Interviewer: What surface does this minibinder cover on its target, an RNA polymerase sigma factor 70 region 4 type 2 domain-containing protein?

The target sequence is MKALKSFDYKILSGYMENYQTLVDEYKTQASEMSEQRYNRVEDVVKGITEVYNTATLQEQQLIKMLWWDKHPYDIIADVLGITENTIKHAREAILRRVAKASVYI

The 79-residue starting design is SLPDFLKQQLKRGPNDPESIANMLAAYADMEGIPLGEEEQKTLRKEFKKLADQLPPEQRKIAEEAADLFLKFIAEFQAQ

In silico complex, binder last:
Amino acid sequence: MKALKSFDYKILSGYMENYQTLVDEYKTQASEMSEQRYNRVEDVVKGITEVYNTATLQEQQLIKMLWWDKHPYDIIADVLGITENTIKHAREAILRRVAKASVYI
Amino acid sequence: SLPDFLKQQLKRGPNDPESIANMLAAYADMEGIPLGEEEQKTLRKEFKKLADQLPPEQRKIAEEAADLFLKFIAEFQAQ
């Protein structure tokens, strides 16, 4: 299995942050996309959806707070009752799951 | 295009430069945009042109996000 590097995590974080926009584009603008973009958007949307739907309730809340609501780490740590270091490790674990599910790797 | 995407993110009330840089990286990956040294030089000029057209607060955010993005790309290409 290919190891992810620092830049890969930045791309995957961008996927997460763009998720709702990508879902909207996938549903409403498919005919305006190149074949390459459509296939990539489909893979990313389905991959993130699968990871979210198979995640624990705490992981789902972390995903929302990290990438969709974009709360600072200290707020997330307080709300979830975990450390910021735990958030950093959980973030990378989620992104590795997204990488596999979205065929990034 | 990457400059057009950056402008779109700034209109949405951008969070912070790192978030925008991550979204730029994801957009470039998904579009299959080539990012060699010559493309990076062109993008730097295009990002500066866009930033110069922005109000001061958005200009600062756009410049920082563009710098972060191009720094990430340069590091990636060096590997």

Designer: A mostly helical face, where target Phe7, Ile11, Gly14 and Tyr15 are flanked by charged residues such as Lys10, Glu17, Arg37 and Arg40. The binder lays its second helix along this face, while its fourth helix covers target Phe7. The structures are computed, and every effect on binding comes from calculation rather than experiment.

Interviewer: With the starting design as the current lead, what does E31M do?

Designer: Predicted affinity is about unchanged, so the replacement is not kept. Binder Glu31, in the second helix, forms a salt bridge with target Arg37. Methionine retains only the packing, while binder Met30 gains contact with target Val44, which may compensate.

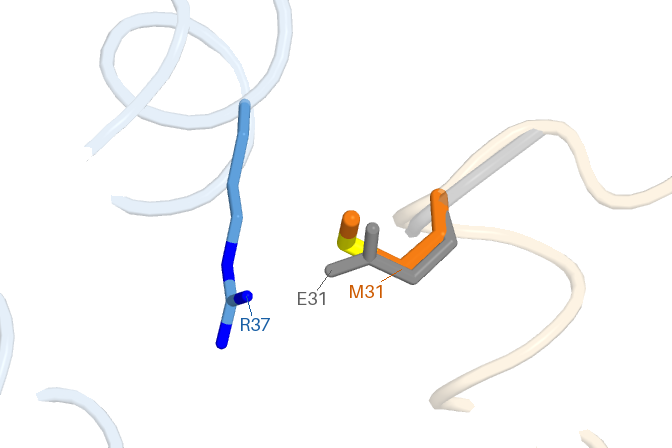
E31M beside target Arg37, with the old side chain gray, the new one orange and target residues blue. Only one of the repeated predictions is pictured each time, with dashes for its possible hydrogen bonds; the text follows the consensus of the predictions, so the two can differ.

Interviewer: What about A25V?

Designer: Predicted affinity falls. Binder Ala25, in the second helix, rests against target Phe7 and Ile11. The mutant cannot be placed reliably, but a branched side chain may be too bulky here, and valine also suits helices less well.

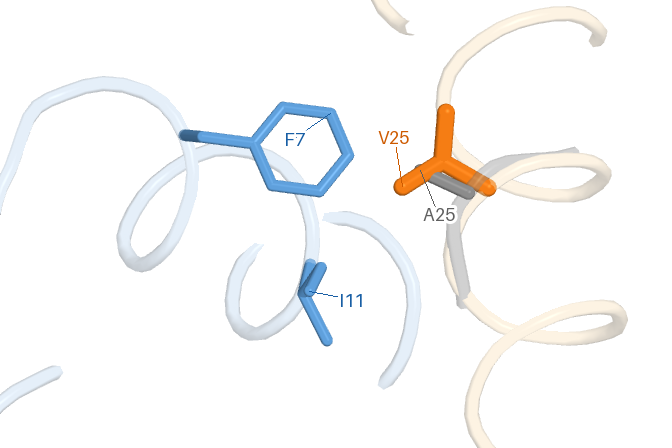
A25V with target Phe7 and Ile11.

Interviewer: And A25Q/Y27F/D29V/Q79I?

Designer: This is expected to be a far weaker binder, with no dependable model of the complex. Valine cannot reproduce the hydrogen bond from binder Asp29 to target Tyr15, and glutamine may crowd target Phe7 and Ile11. The other two positions only graze the target beforehand, though no single replacement can be blamed.

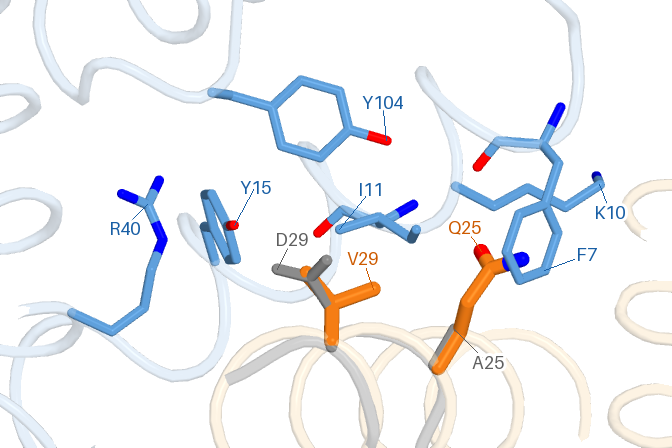
D29V and A25Q overlaid on the earlier pose, near target Phe7, Ile11 and Tyr15.

Interviewer: How does S19Y/N22D/F72V/Q79W fare?

Designer: Predicted affinity falls sharply. In the current lead, binder Ser19 hydrogen-bonds to target Glu17, and binder Asn22 and Phe72 lie against target Lys10. The mutant alters all of these, and its placement is too uncertain to show which matters.

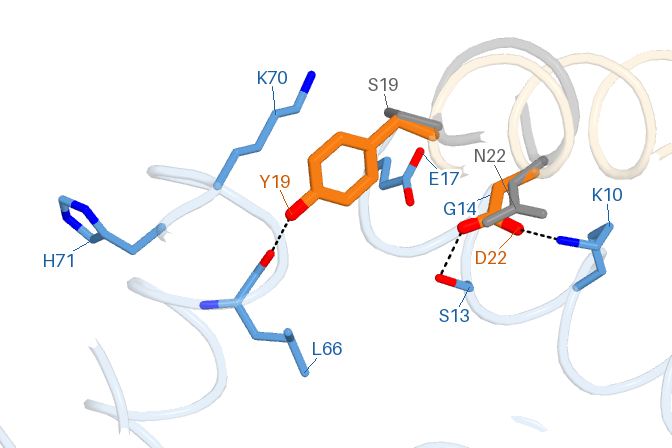
N22D and S19Y near target Lys10, Ser13 and Glu17.

Interviewer: What happens with A26I alone?

Designer: There is a large fall in predicted affinity. Binder Ala26 sits against target Gly14 and Tyr15, where glycine's lack of a side chain lets the helices approach closely. Isoleucine probably holds them apart, although no trustworthy structure confirms that.

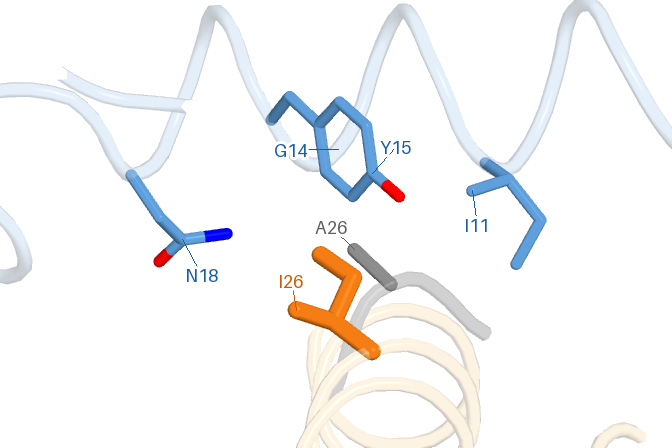
A26I with target Ile11, Gly14, Tyr15 and Asn18.

Interviewer: What about N15H/F76Y?

Designer: Predicted affinity rises, and this mutant becomes the current lead. In a binder loop, Asn15 only brushes target Lys70, whereas histidine hydrogen-bonds to it. In the binder's fourth helix, Tyr76 preserves the aromatic contact with target Phe7. The new bond is a plausible cause, but the replacements are not tested separately.

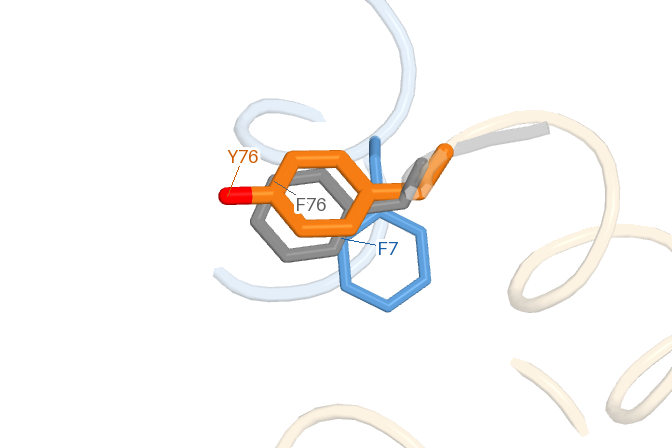
F76Y beside target Phe7.

Interviewer: From there, what does Y76V/Q79W do?

Designer: It is expected to be a weaker binder. Valine still reaches target Phe7 but offers less surface than a ring. At the binder's tail, Gln79 lightly touches target Lys5, while tryptophan finds no lasting partner. Either change could account for the loss.

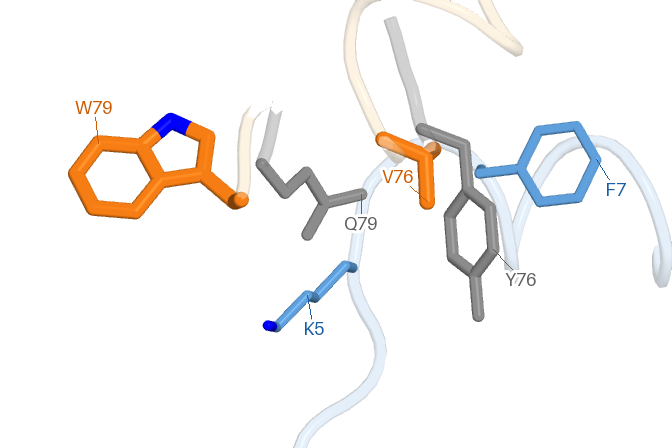
Y76V and Q79W with target Lys5 and Phe7.

Interviewer: And F5E/A25E/G32L/F72E?

Designer: Predicted affinity falls steeply, and the binding arrangement is unresolved. Binder Ala25 and Phe72 both touch target Phe7 in the current lead. Putting carboxylates against that nonpolar ring is probably costly, though the other replacements may contribute.

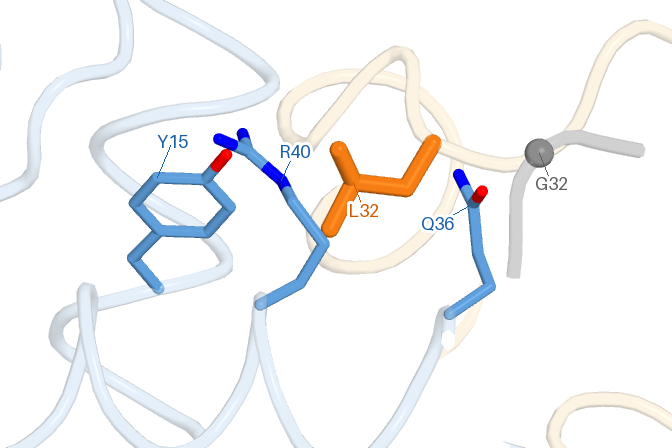
G32L overlaid on the earlier pose, near target Tyr15, Gln36 and Arg40.

Interviewer: How about F5L/A25I/Y27F/D29V?

Designer: This mutant is expected to be a much weaker binder. Its contacts cannot be read with confidence, but it enlarges binder Ala25 beside target Phe7 and removes the side chain that hydrogen-bonds to target Tyr15. Extra hydrophobicity seems a poor substitute for fit.

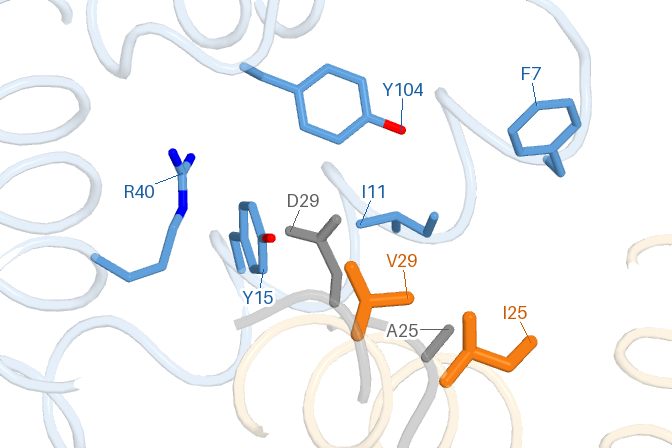
D29V and A25I near target Phe7, Ile11 and Tyr15.

Interviewer: What comes of N22Q/M23D/A25W/Q79W?

Designer: Predicted affinity falls a long way, with no credible bound structure. Tryptophan may not fit beside target Phe7. Also, binder Met23 lies against target Glu17 and Asn18, so aspartate there could repel the glutamate.

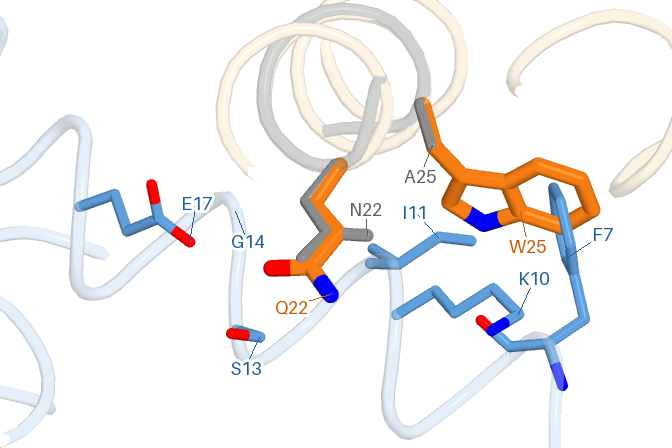
N22Q and A25W overlaid on the earlier pose, near target Phe7, Lys10 and Ile11.

Interviewer: And K7A/P14I/D29H/G32E?

Designer: It is expected to be a stronger binder, and all four replacements carry forward. Binder His29 keeps the contact with target Ile11 and the hydrogen bond to Tyr15, and adds packing against target Tyr15 and Tyr104. In the following loop, binder Glu32 forms a salt bridge with target Arg40, where glycine merely skimmed target Gln36.

The backbone of binder Met30 also gains hydrogen bonds to target Tyr15 and Arg40, while binder Arg12 loses its bond to target Thr21. Binder positions 7 and 14 have no stable target contact before or after, so I suspect the gain comes from the other two.

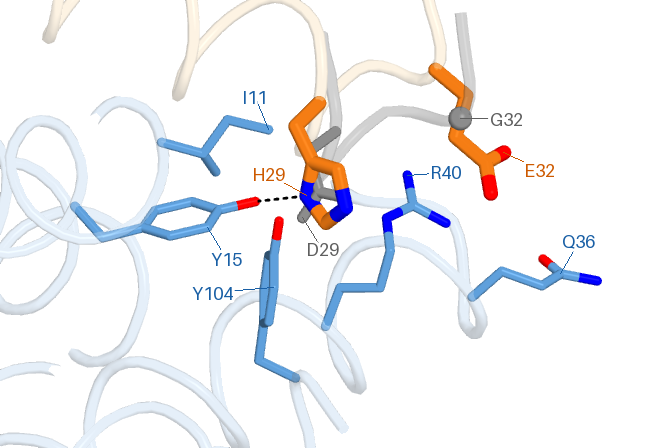
D29H and G32E with target Ile11, Tyr15, Arg40 and Tyr104.

Interviewer: What does F72G do?

Designer: Predicted affinity rises, making this the current lead. Binder Phe72, in the fourth helix, presses against target Phe7 and Lys10, while glycine hardly reaches Phe7. The contacts do not explain the gain. Perhaps removing the ring lets neighboring residues settle better.

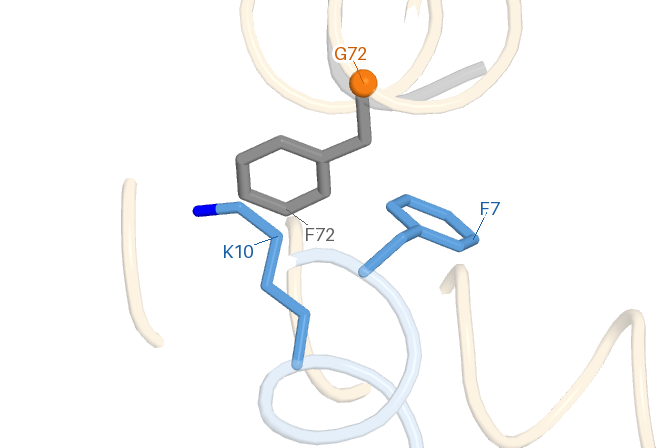
F72G beside target Phe7 and Lys10.

Interviewer: How does A25Q/M30Y compare?

Designer: A far weaker binder is expected. Binder Met30 nestles among target Tyr15, Leu22, Arg40, Val41 and Val44, a site that may suit flexible methionine better than rigid tyrosine. But the mutant's geometry is uncertain, and enlarging binder Ala25 could be damaging by itself.

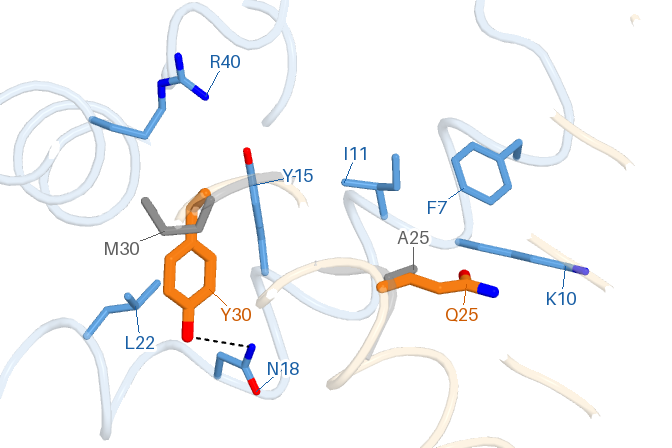
M30Y and A25Q near target Phe7, Tyr15, Leu22 and Arg40.

Interviewer: What about R12I?

Designer: Predicted affinity holds roughly steady, and the current lead stays. Binder Arg12, in the first helix, hydrogen-bonds to target Thr21 again in the current lead, whereas isoleucine has no regular partner. Binder Met23 loses target Asn18, but binder Ala25 and Phe69 pick up target Lys10 and Phe7 respectively, perhaps balancing the losses.

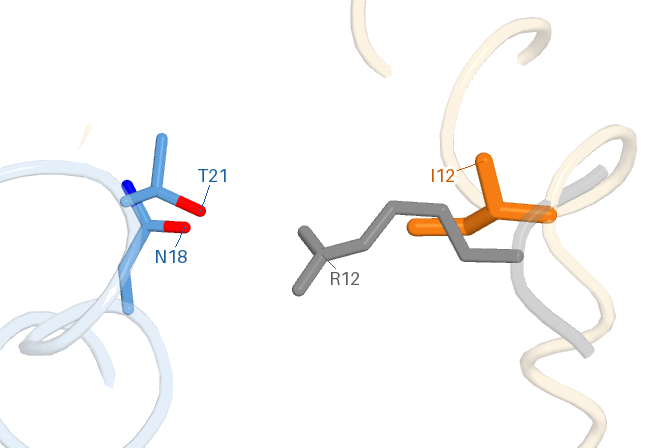
R12I with target Asn18 and Thr21.

Interviewer: And F5I, in the same helix?

Designer: Predicted affinity rises, and the replacement is kept. Binder Phe5 scarcely meets target Asn18, and isoleucine makes no persistent contact, so the benefit looks indirect. Binder Glu18 gains a salt bridge to target Lys10, binder Ala25 packs against that lysine, and binder Phe69 reaches target Phe7.

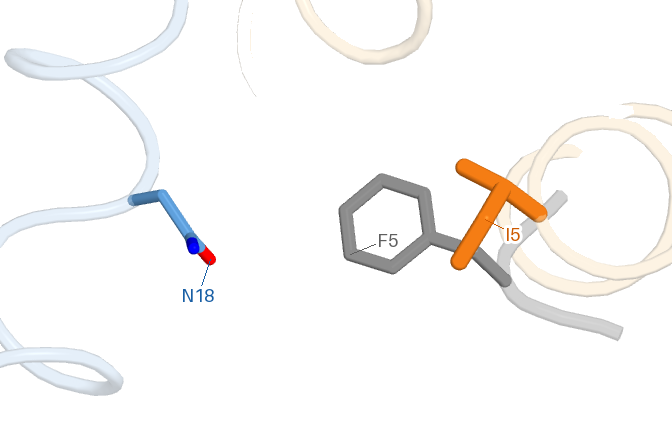
F5I near target Asn18.

Interviewer: What happens with S19N/H29M/G72Q/Q79E?

Designer: Predicted affinity falls heavily, and no reliable complex emerges. In the current lead, binder Ser19 hydrogen-bonds to target Glu17 and Lys70, binder His29 to target Tyr15, and binder Gln79 to target Lys5. The mutant puts these bonds at risk while restoring bulk at binder position 72.

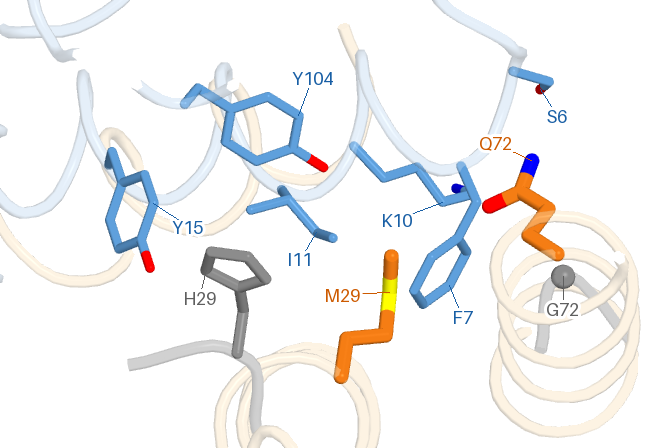
H29M and G72Q overlaid on the earlier pose, near target Phe7, Tyr15 and Tyr104.

Interviewer: How about S19A/E32K/G72R/Y76W?

Designer: It is expected to be a much weaker binder. Binder Ala19 loses serine's hydrogen bonds, and binder Lys32 loses the salt bridge to target Arg40. Binder Arg72 brings positive charge close to target Lys10. Tryptophan still covers target Phe7 but lacks the hydrogen bond that binder Tyr76 now makes to target Asp8. Each could contribute, as could packing lost nearby.

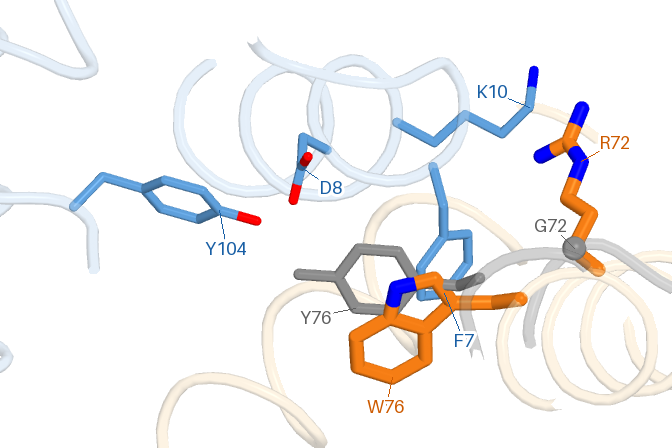
Y76W and G72R with target Phe7, Asp8 and Lys10.

Interviewer: And E32G/E37K/G72A/Y76F?

Designer: Predicted affinity falls sharply. Glycine gives up the salt bridge to target Arg40, and phenylalanine keeps target Phe7 but has no hydroxyl for Asp8. Binder position 37 stays off the interface. Binder Ala72 gains packing, and binder Asn22 gains hydrogen bonds to target Lys10 and Glu17, apparently without making up the difference.

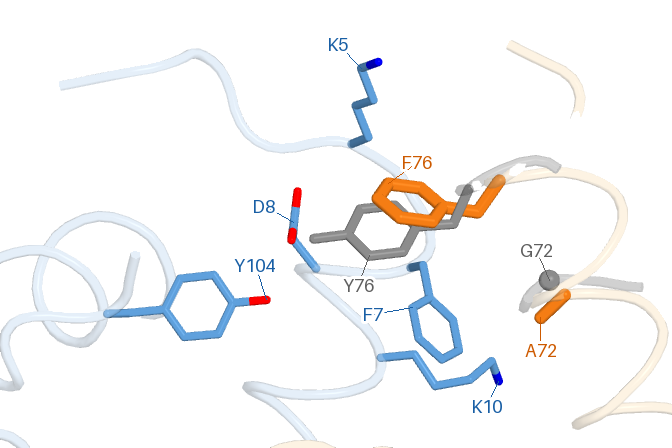
Y76F and G72A with target Lys5, Phe7, Asp8 and Lys10.

Interviewer: Which design comes out best overall?

Designer: The one carrying F5I/K7A/P14I/N15H/D29H/G32E/F72G/F76Y. It is expected to be a far stronger binder than the starting design, and its interface is modelled with confidence.

Its sequence is SLPDILAQQLKRGIHDPESIANMLAAYAHMEEIPLGEEEQKTLRKEFKKLADQLPPEQRKIAEEAADLFLKGIAEYQAQ

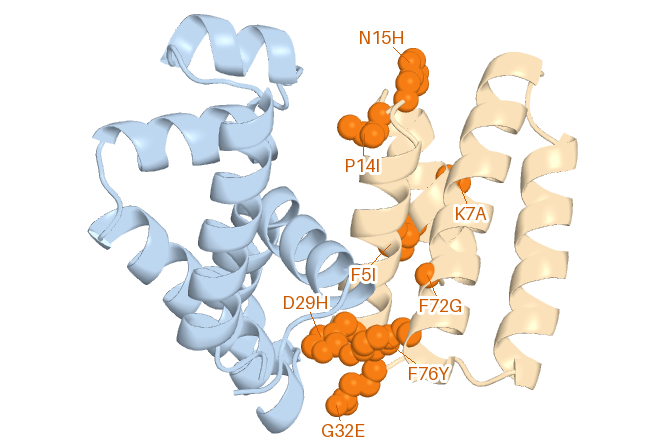
The whole final complex, with the target pale blue, the binder pale orange and side chains that differ from the start as orange spheres.

Interviewer: So what does this target want from a binder?

Designer: The predictions favor a close-fitting second helix, with alanine at binder positions 25 and 26 facing target Phe7, Ile11 and Gly14. Further along, they favor binder His29 for packing and hydrogen bonding at target Tyr15, a flexible nonpolar Met30 against target Leu22, Val41 and Val44, and an acidic residue 32 opposite target Arg40. Binder Glu18 and Ser19 supply polar partners for target Lys10 and Glu17.

Around target Phe7, the preferred binder has hydrophobic Phe69 and Ile73, glycine at 72, and a tyrosine at 76 that also bonds to target Asp8. Isoleucine at binder position 5 seems to help indirectly.

The clearest thing to avoid is added bulk at binder positions 25 and 26, since single replacements lower predicted affinity at both. With less certainty, because those replacements come in groups, the predictions also disfavor positive charge beside target Lys10 or Arg40, and losing the hydrogen bonds to target Asp8, Tyr15 and Glu17.